Client: The target is a bacterial DUF4325 domain-containing protein. Its sequence is: MVIKITDHVTRCHTNNDGEKIFNLIKPLIDKGNKVELSFNGIDSITSSFVNSAFIELLQYFEFSHIRSRLNFISTNKSINQIIRKRFKFETEDRQKLELREAI

The starting nanobody is: QVQLVESGGGLVQAGGSLRLSCAASGSTSNIALMGWYRQAPGKQRELVATISTTDSIYYADSVKGRFTISRDNAKNTVYLQMNSLKPEDTAVYYCRHRVRVGDGFLEYWGQGTQVTVSS

Predicted starting complex, target first:
């Protein structure tokens, strides 16, 4: 199923922008649907958008489940980098830092 | 800080059943995603099942239809009902919970409980 982001928000900047996208995709992932999000017409995104749209999925799903159901298309290098860095930090890097500092 | 303690493991014949429990204590109000992993000797730890606070559930393909994850919020406990057990289900089963911390998440692990399925 393809969802075009610009059909729902004009920009990917705020937490509210991200919430709108989250509310579309979370129910589909719950049902086991594969979702393709198109960034056609979007040149840049913010960490605030990524947090509310995508990182919030970690509240409900294992990362491997998210990866198997959610694909991003019509992106660019900047968009890909922000999304990948945010997921990598939350699924890998934060854990390593917390273990190191707890000792 | 969340502490997790698994119980319910043991030795069982193929075709049999076991029920694992994972009791959570400490700062449990921010637990987001609850679940089970397992690790067989010489293999990597693998995801078995997860359940969220809104009952979003996931099962690995290898256990789907045989295992059931559930929770009891009053006891802060998550269960894994394992039916139709096979020798390849033999592993140490780990409880793992994801906890919300600010705008991000941390993972907490139990010490594990051994499940051995004899042929």
């Amino acid at each position: 199923m393809v969802i075009k982001i610009t059909d729902h928000v004009t920009r990917c900047h705020t937490n509210n922008d991200g919430e709108k996208i989250f509310n579309l995709i979370k129910p589909l992932i719950d049902k086991g649907n594969k979702v393709e999000l198109s960034f056609n017409g979007i040149d840049s995104i913010t960490s605030s958008f990524v947090n509310s749209a995508f990182i919030e999925l970690l509240q409900y799903f294992e990362f491997s489940h998210i990866r198997s159901r959610l694909n991003f298309i019509s992106t660019n290098k900047s968009i890909n980098q922000i999304i990948r860095k945010r997921f990598k930090f939350e699924t890998e890097d934060r854990q390593k830092l917390e273990l190191r500092e707890a000792i | 800080q969340v502490q997790l303690v698994e119980s319910g493991g043991g030795l069982v014949q193929a075709g049999g059943s076991l029920r694992l429990s994972c009791a959570a204590s400490g700062s449990t109000s921010n637990i987001a995603l609850m679940g089970w992993y397992r690790q067989a000797p010489g293999k990597q730890r693998e995801l078995v099942a997860t359940i969220s606070t809104t009952d979003s559930i996931y099962y690995a393909d290898s256990v789907k239809g045989r295992f059931t994850i559930s929770r009891d919020n009053a006891k802060n406990t998550v269960y894994l009902q394992m039916n139709s057990l096979k020798p390849e289900d033999t592993a140490v089963y780990y409880c793992r919970h994801r906890v919300r911390v600010g705008d991000g998440f941390l993972e907490y692990w139990g010490q594990g409980t051994q499940v051995t399925v004899s042929s």

Where does it sit?

Consultant: On a mostly helical surface, covering target residues Ile55 to His65, including the loop residues Phe61 and Glu62, and Glu90 to Glu98. Numbering runs sequentially along each chain, without an antibody scheme. Every structure and outcome here is a prediction, with no measurement behind it.

Client: What does lysine in place of Leu33, in the binder's CDR1, do?

Consultant: It scores far below the starting design, and no reliable pose emerges. Leu33 rests against target Tyr60, Phe61 and Glu62, so burying a charge beside those aromatic rings is probably costly.

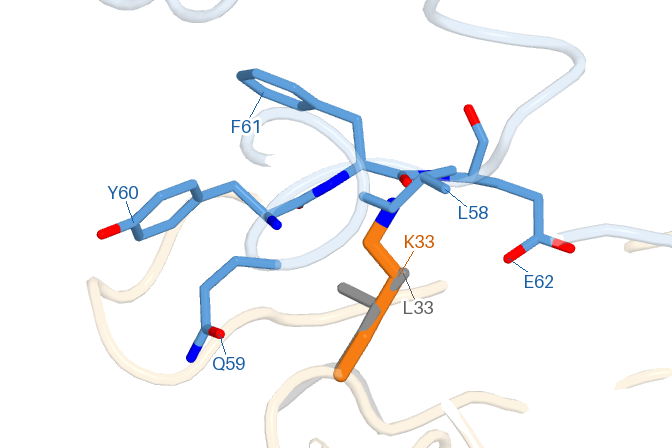
Lysine in place of Leu33, overlaid on the earlier pose near target Tyr60, Phe61 and Glu62, with the old side chain gray, the new orange and target residues blue. Each close-up shows one of several predicted models, with close polar atoms joined by dashes; the description keeps to bonds found in a majority of the models.

Client: What about phenylalanine in place of Leu33, alanine in place of Tyr58 and lysine in place of Leu106?

Consultant: This candidate scores below the parent sequence, meaning the best design so far. Phe33 keeps leucine's partners, but Ala58 in CDR2 loses target His65. In CDR3, Lys106 forms a salt bridge with target Glu98 while leaving Arg94 and Gln95. The lost packing may outweigh that bridge.

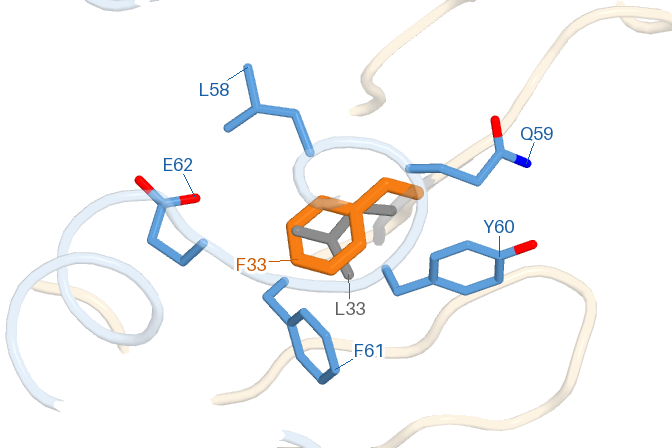
Phenylalanine in place of Leu33, beside target Tyr60, Phe61 and Glu62.

Client: And serine in place of Ala32, arginine in place of Gly104 and tyrosine in place of Phe105?

Consultant: Together they are predicted to be very harmful. Ser32 still meets target Gln59. Arg104 pairs with target Glu98 but crowds the positive Arg94, and Tyr105 lacks the earlier backbone hydrogen bonds to target Glu90 and Gln95. Repulsion or the loss of glycine's flexibility may displace CDR3.

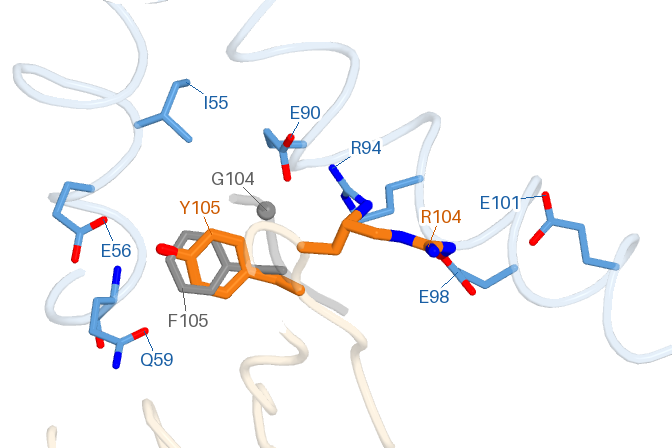
Tyrosine in place of Phe105 and arginine in place of Gly104, near target Gln59, Arg94 and Glu98.

Client: How about glutamate in place of Gly104, arginine in place of Leu106 and serine in place of Glu107?

Consultant: The candidate underperforms in silico. Glu104 gains a salt bridge to target Arg94, but Arg106 brings a like charge beside that same residue, and Ser107 loses the backbone hydrogen bond to target Gln95. Either could offset the gain.

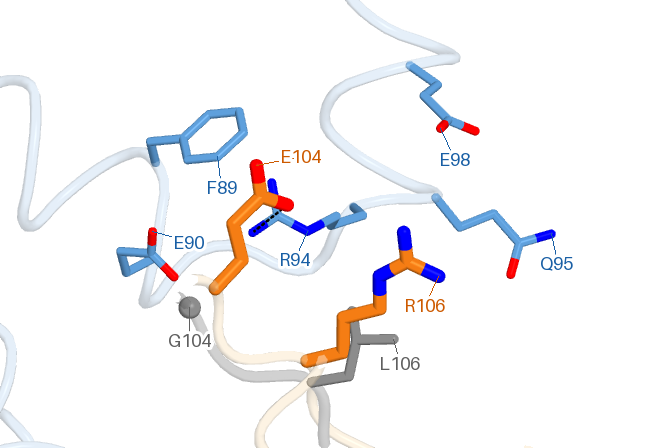
Arginine in place of Leu106 and glutamate in place of Gly104, near target Phe89, Arg94 and Gln95.

Client: Tyrosine in place of Leu33, methionine in place of Arg98 and isoleucine in place of Leu106?

Consultant: That is far inferior by the score. Binder Arg98 forms a salt bridge with target Glu62 and hydrogen bonds to the target backbone at Leu58 and Phe61. Methionine cannot supply these and only grazes Leu58. Tyr33 and Ile106 still pack against the target, so Met98 is the likeliest cause, though it is not isolated.

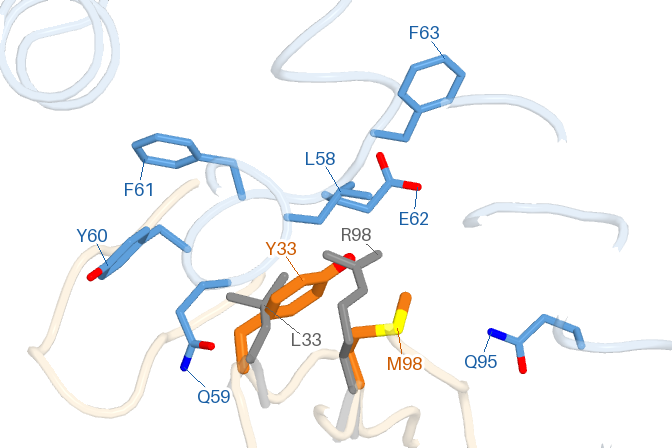
Tyrosine in place of Leu33 and methionine in place of Arg98, near target Leu58, Phe61 and Glu62.

Client: What happens with tyrosine in place of Arg96, leucine in place of Arg98 and aspartate in place of Leu106?

Consultant: It scores far below the parent sequence and cannot be placed with confidence. Both arginines pair with target Glu62, so their removal plausibly leaves its charge uncompensated.

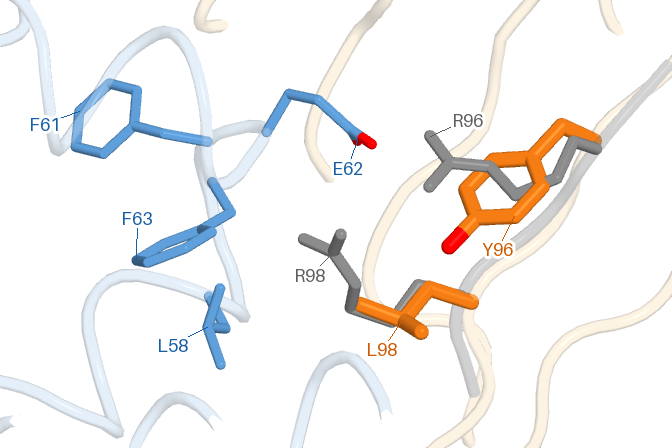
Leucine in place of Arg98 and tyrosine in place of Arg96, overlaid on the earlier pose near target Glu62.

Client: And arginine in place of Ala32, tyrosine in place of Phe105 and isoleucine in place of Leu106?

Consultant: This combination is predicted to be helpful and becomes the parent sequence. Arg32 stays against target Gln59, Tyr105 lies on target Leu58 and Gln95, and Ile106 keeps only target Glu98. Binder Thr54 gains a hydrogen bond to target Lys26, while binder Glu107 loses its backbone bond to target Gln95. These mixed shifts do not clearly explain the improvement.

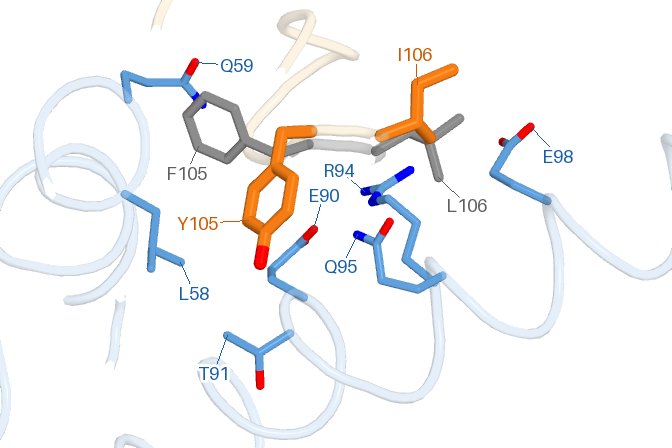
Tyrosine in place of Phe105 and isoleucine in place of Leu106, near target Leu58, Gln95 and Glu98.

Client: What of aspartate in place of Glu107?

Consultant: It outperforms the parent sequence in silico and is carried forward. The glutamate sits near target Glu62, another negative charge. The shorter aspartate appears to ease that repulsion, and the backbone hydrogen bond to target Gln95 returns.

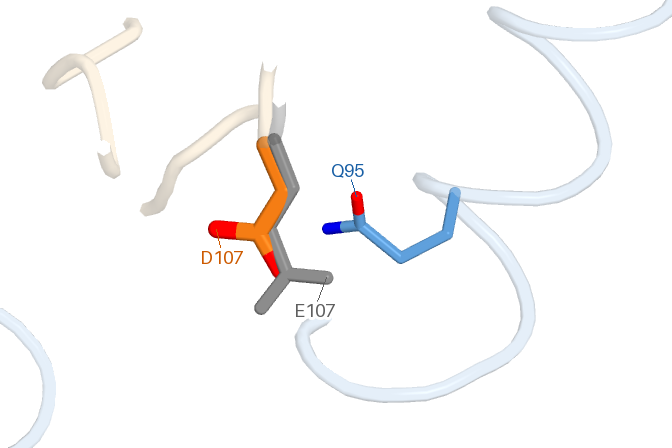
Aspartate in place of Glu107, beside target Gln95.

Client: Threonine in place of both Ile57 and Val99, with valine in place of Asp103?

Consultant: These are predicted to be harmless, scoring about level, so the parent sequence stays. Neither threonine position has a lasting target contact, before or after. Val103 gives up aspartate's hydrogen bond to target Asn51 but still touches it, suggesting that bond is dispensable.

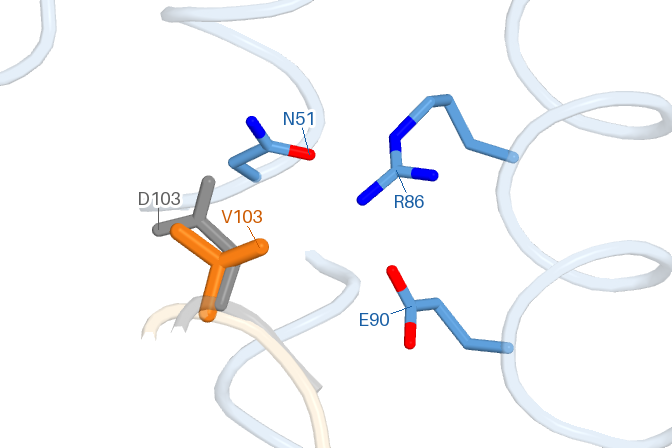
Valine in place of Asp103, near target Asn51, Arg86 and Glu90.

Client: And serine in place of Ile31, glycine in place of Asp55 and valine in place of Asp103?

Consultant: This candidate is superior by the score, and all three changes are kept. Val103 again touches target Asn51, and binder Arg32 gains a hydrogen bond to target Tyr60. Since the previous candidate also has Val103, the difference may come from Ser31 or Gly55. Neither position holds the target directly, so they may act through loop shape.

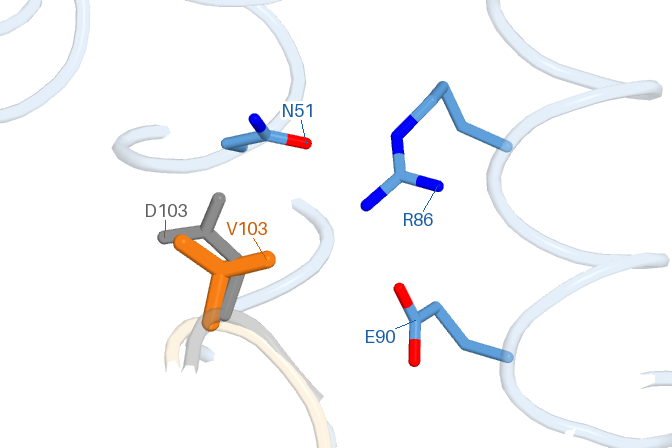
Valine in place of Asp103, with target Asn51, Arg86 and Glu90.

Client: How does aspartate in place of Ser56 fare, with serine in place of Arg96 and glutamate in place of Val103?

Consultant: It underperforms badly in silico. Ser56 donates or accepts a hydrogen bond at target Asp30, whereas aspartate puts a like charge there, despite pairing with target Lys26. Ser96 loses the salt bridge to target Glu62, and Glu103 still meets target Asn51. Both the repulsion and the lost bridge probably contribute.

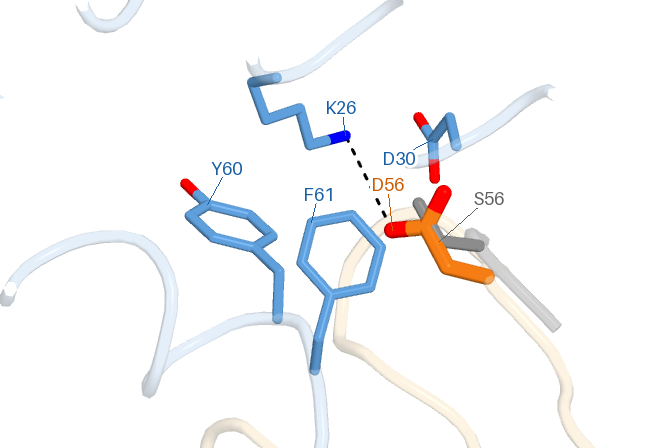
Aspartate in place of Ser56, near target Lys26 and Asp30.

Client: Glutamine in place of Tyr105?

Consultant: That scores below the parent sequence. Tyrosine lies across target Leu58, Glu90 and Gln95. Glutamine keeps Leu58 and makes hydrogen bonds to target Gln59 and the Glu90 backbone, but loses Gln95. The broad ring seems worth more than the new polar bonds.

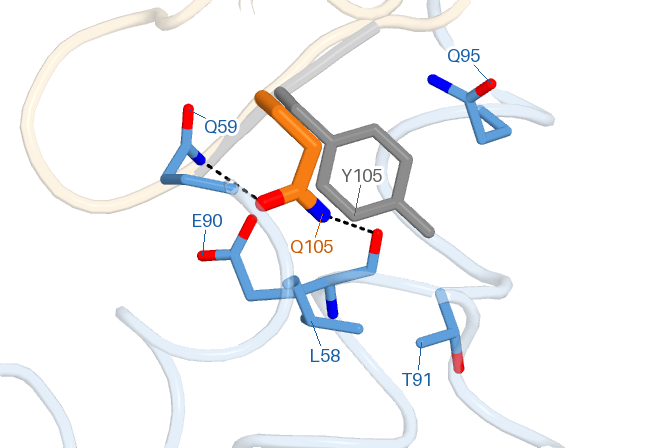
Glutamine in place of Tyr105, near target Leu58, Gln59, Glu90 and Gln95.

Client: What about phenylalanine in place of Leu33, asparagine in place of Arg96 and leucine in place of Ile106?

Consultant: The set is predicted to be strongly harmful. Leu106 keeps isoleucine's partners, but binder positions 33, 50 and 96 all lose touch with target Glu62. The missing Arg96 salt bridge is a plausible cause, although the bulkier Phe33 may share the blame.

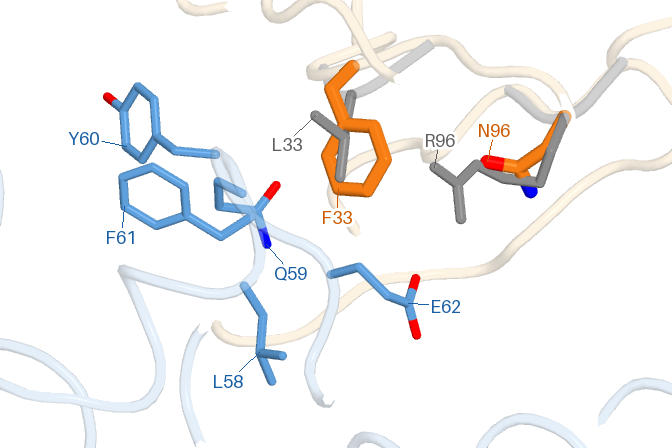
Phenylalanine in place of Leu33 and asparagine in place of Arg96, near target Tyr60, Phe61 and Glu62.

Client: Histidine in place of both Ser56 and Tyr105, with phenylalanine in place of Arg98?

Consultant: By the score it is far inferior, and its pose is uncertain. Phenylalanine cannot reproduce arginine's bonds to target Glu62 and the nearby backbone, which may matter most, but both histidines also replace contact residues.

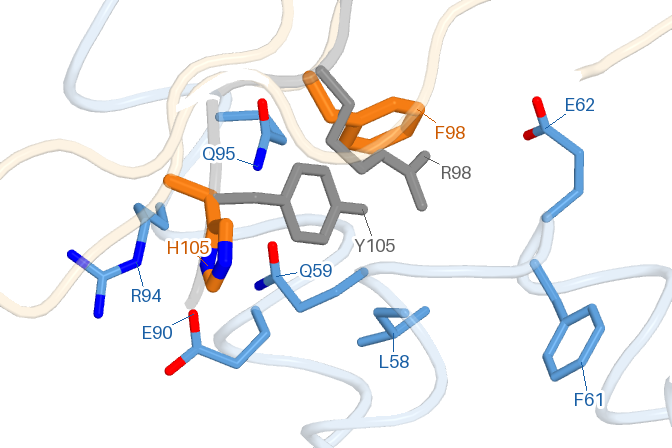
Histidine in place of Tyr105 and phenylalanine in place of Arg98, overlaid on the earlier pose near target Leu58, Glu62 and Gln95.

Client: And proline in place of Thr50?

Consultant: This change alone is predicted to be very harmful, leaving no dependable pose. Thr50, in CDR2, sits against target Glu62. Proline restricts the backbone and lacks an amide hydrogen, so it may distort the strand supporting that contact.

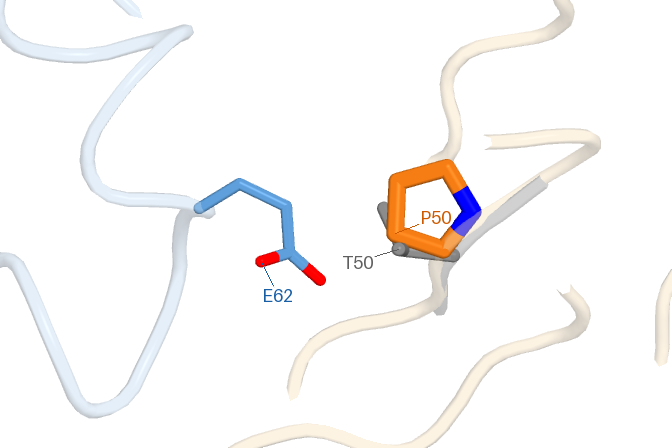
Proline in place of Thr50, overlaid on the earlier pose beside target Glu62.

Client: What does glutamine in place of Leu33 do?

Consultant: It scores far below the parent sequence. Glutamine makes a hydrogen bond to the backbone of target Tyr60 but loses leucine's packing on Tyr60, Phe61 and Glu62. Binder Arg32 and Thr50 lose contacts too. Along with the lysine result, this suggests the position needs a hydrophobic side chain.

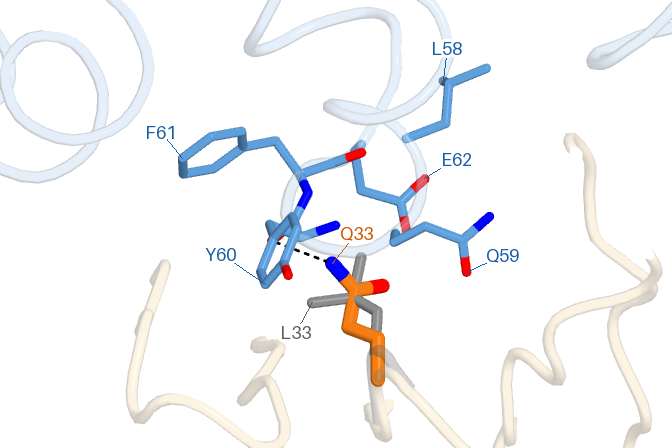
Glutamine in place of Leu33, beside target Tyr60, Phe61 and Glu62.

Client: Histidine in place of both Arg32 and Ile106, with glutamate in place of Arg100?

Consultant: That candidate greatly underperforms in silico, with no trustworthy placement. Binder Arg100 forms a salt bridge with target Glu56, so reversing its charge probably turns attraction into repulsion. The histidines' share cannot be separated.

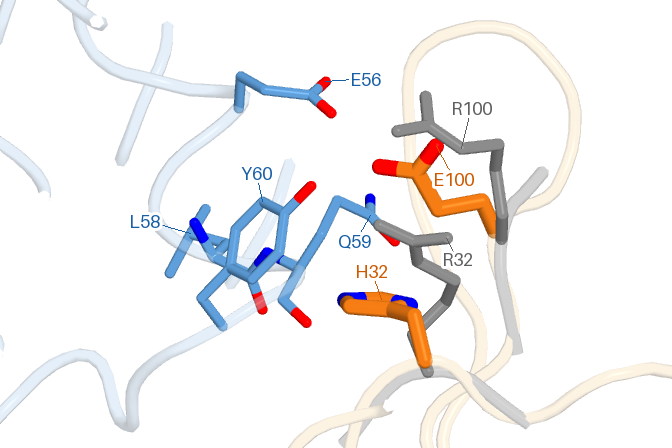
Glutamate in place of Arg100 and histidine in place of Arg32, overlaid on the earlier pose near target Glu56, Gln59 and Tyr60.

Client: How about valine in place of Arg32, asparagine in place of Arg98 and threonine in place of Tyr108?

Consultant: It is far inferior by the score and finds no convincing pose. Valine cannot make Arg32's hydrogen bond to target Tyr60, and the short, neutral asparagine cannot form a salt bridge with target Glu62. Tyr108 has no regular target contact, so the lost arginines are likelier causes.

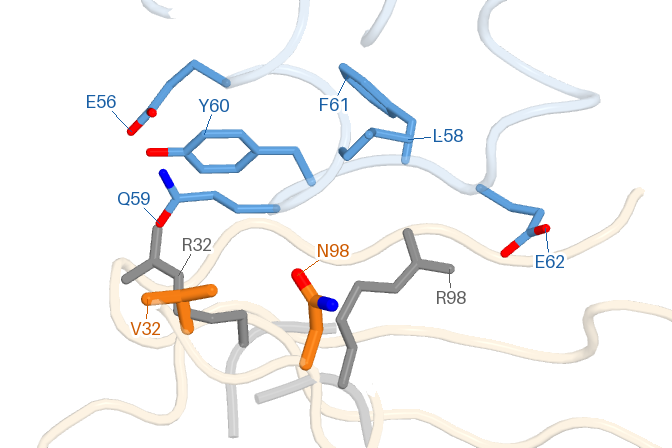
Asparagine in place of Arg98 and valine in place of Arg32, near target Gln59, Tyr60 and Glu62.

Client: And phenylalanine in place of Thr53?

Consultant: It is predicted to be harmless but about equal, and is not kept. The ring packs against target Tyr60, which threonine only brushes. However, binder Arg32 loses its bond to Tyr60 and binder Tyr58 leaves target His65, perhaps cancelling the gain.

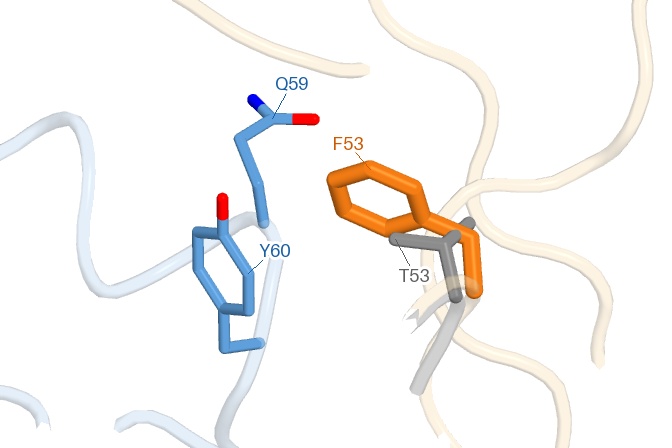
Phenylalanine in place of Thr53, near target Gln59 and Tyr60.

Client: Which design is best overall?

Consultant: The one carrying Ser31, Arg32, Gly55, Val103, Tyr105, Ile106 and Asp107. It scores far above the start, and its interface is confidently predicted. Its sequence is: QVQLVESGGGLVQAGGSLRLSCAASGSTSNSRLMGWYRQAPGKQRELVATISTTGSIYYADSVKGRFTISRDNAKNTVYLQMNSLKPEDTAVYYCRHRVRVGVGYIDYWGQGTQVTVSS

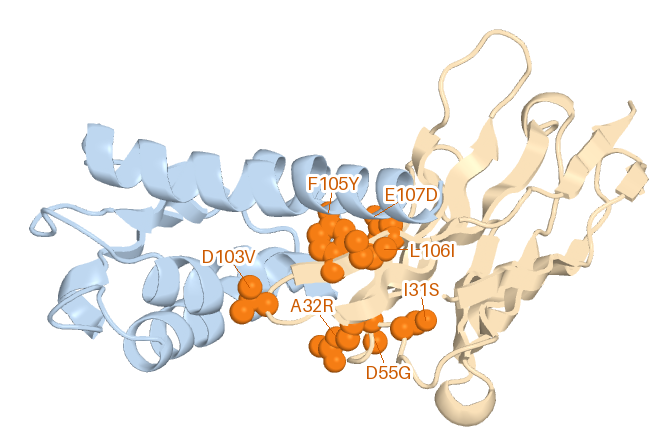
The final complex, with the target pale blue, the binder pale orange and side chains that differ from the start as orange spheres.

Client: So what does this target want from a binder?

Consultant: The predictions favor surrounding target Glu62 with binder Arg96 and Arg98 for charge, Tyr37 for a hydrogen bond, and Leu47 and Thr50 for packing. Binder Arg100 likewise complements target Glu56. Every candidate lacking one of these arginines scores far below its parent sequence, though each carries other changes too.

They also favor leucine at binder position 33 against target Tyr60 and Phe61, an aromatic ring at 105 against target Leu58, and aspartate over glutamate at 107. Less certainly, arginine at 32 suits target Gln59 and Tyr60, serine at 56 suits target Asp30, and an aliphatic residue at 106 suits target Arg94 and Glu98.

They argue against lysine or glutamine at binder position 33, proline at 50, and like charges beside target Asp30, Glu56, Glu62 or Arg94. In these models, a new polar bond seldom makes up for lost packing.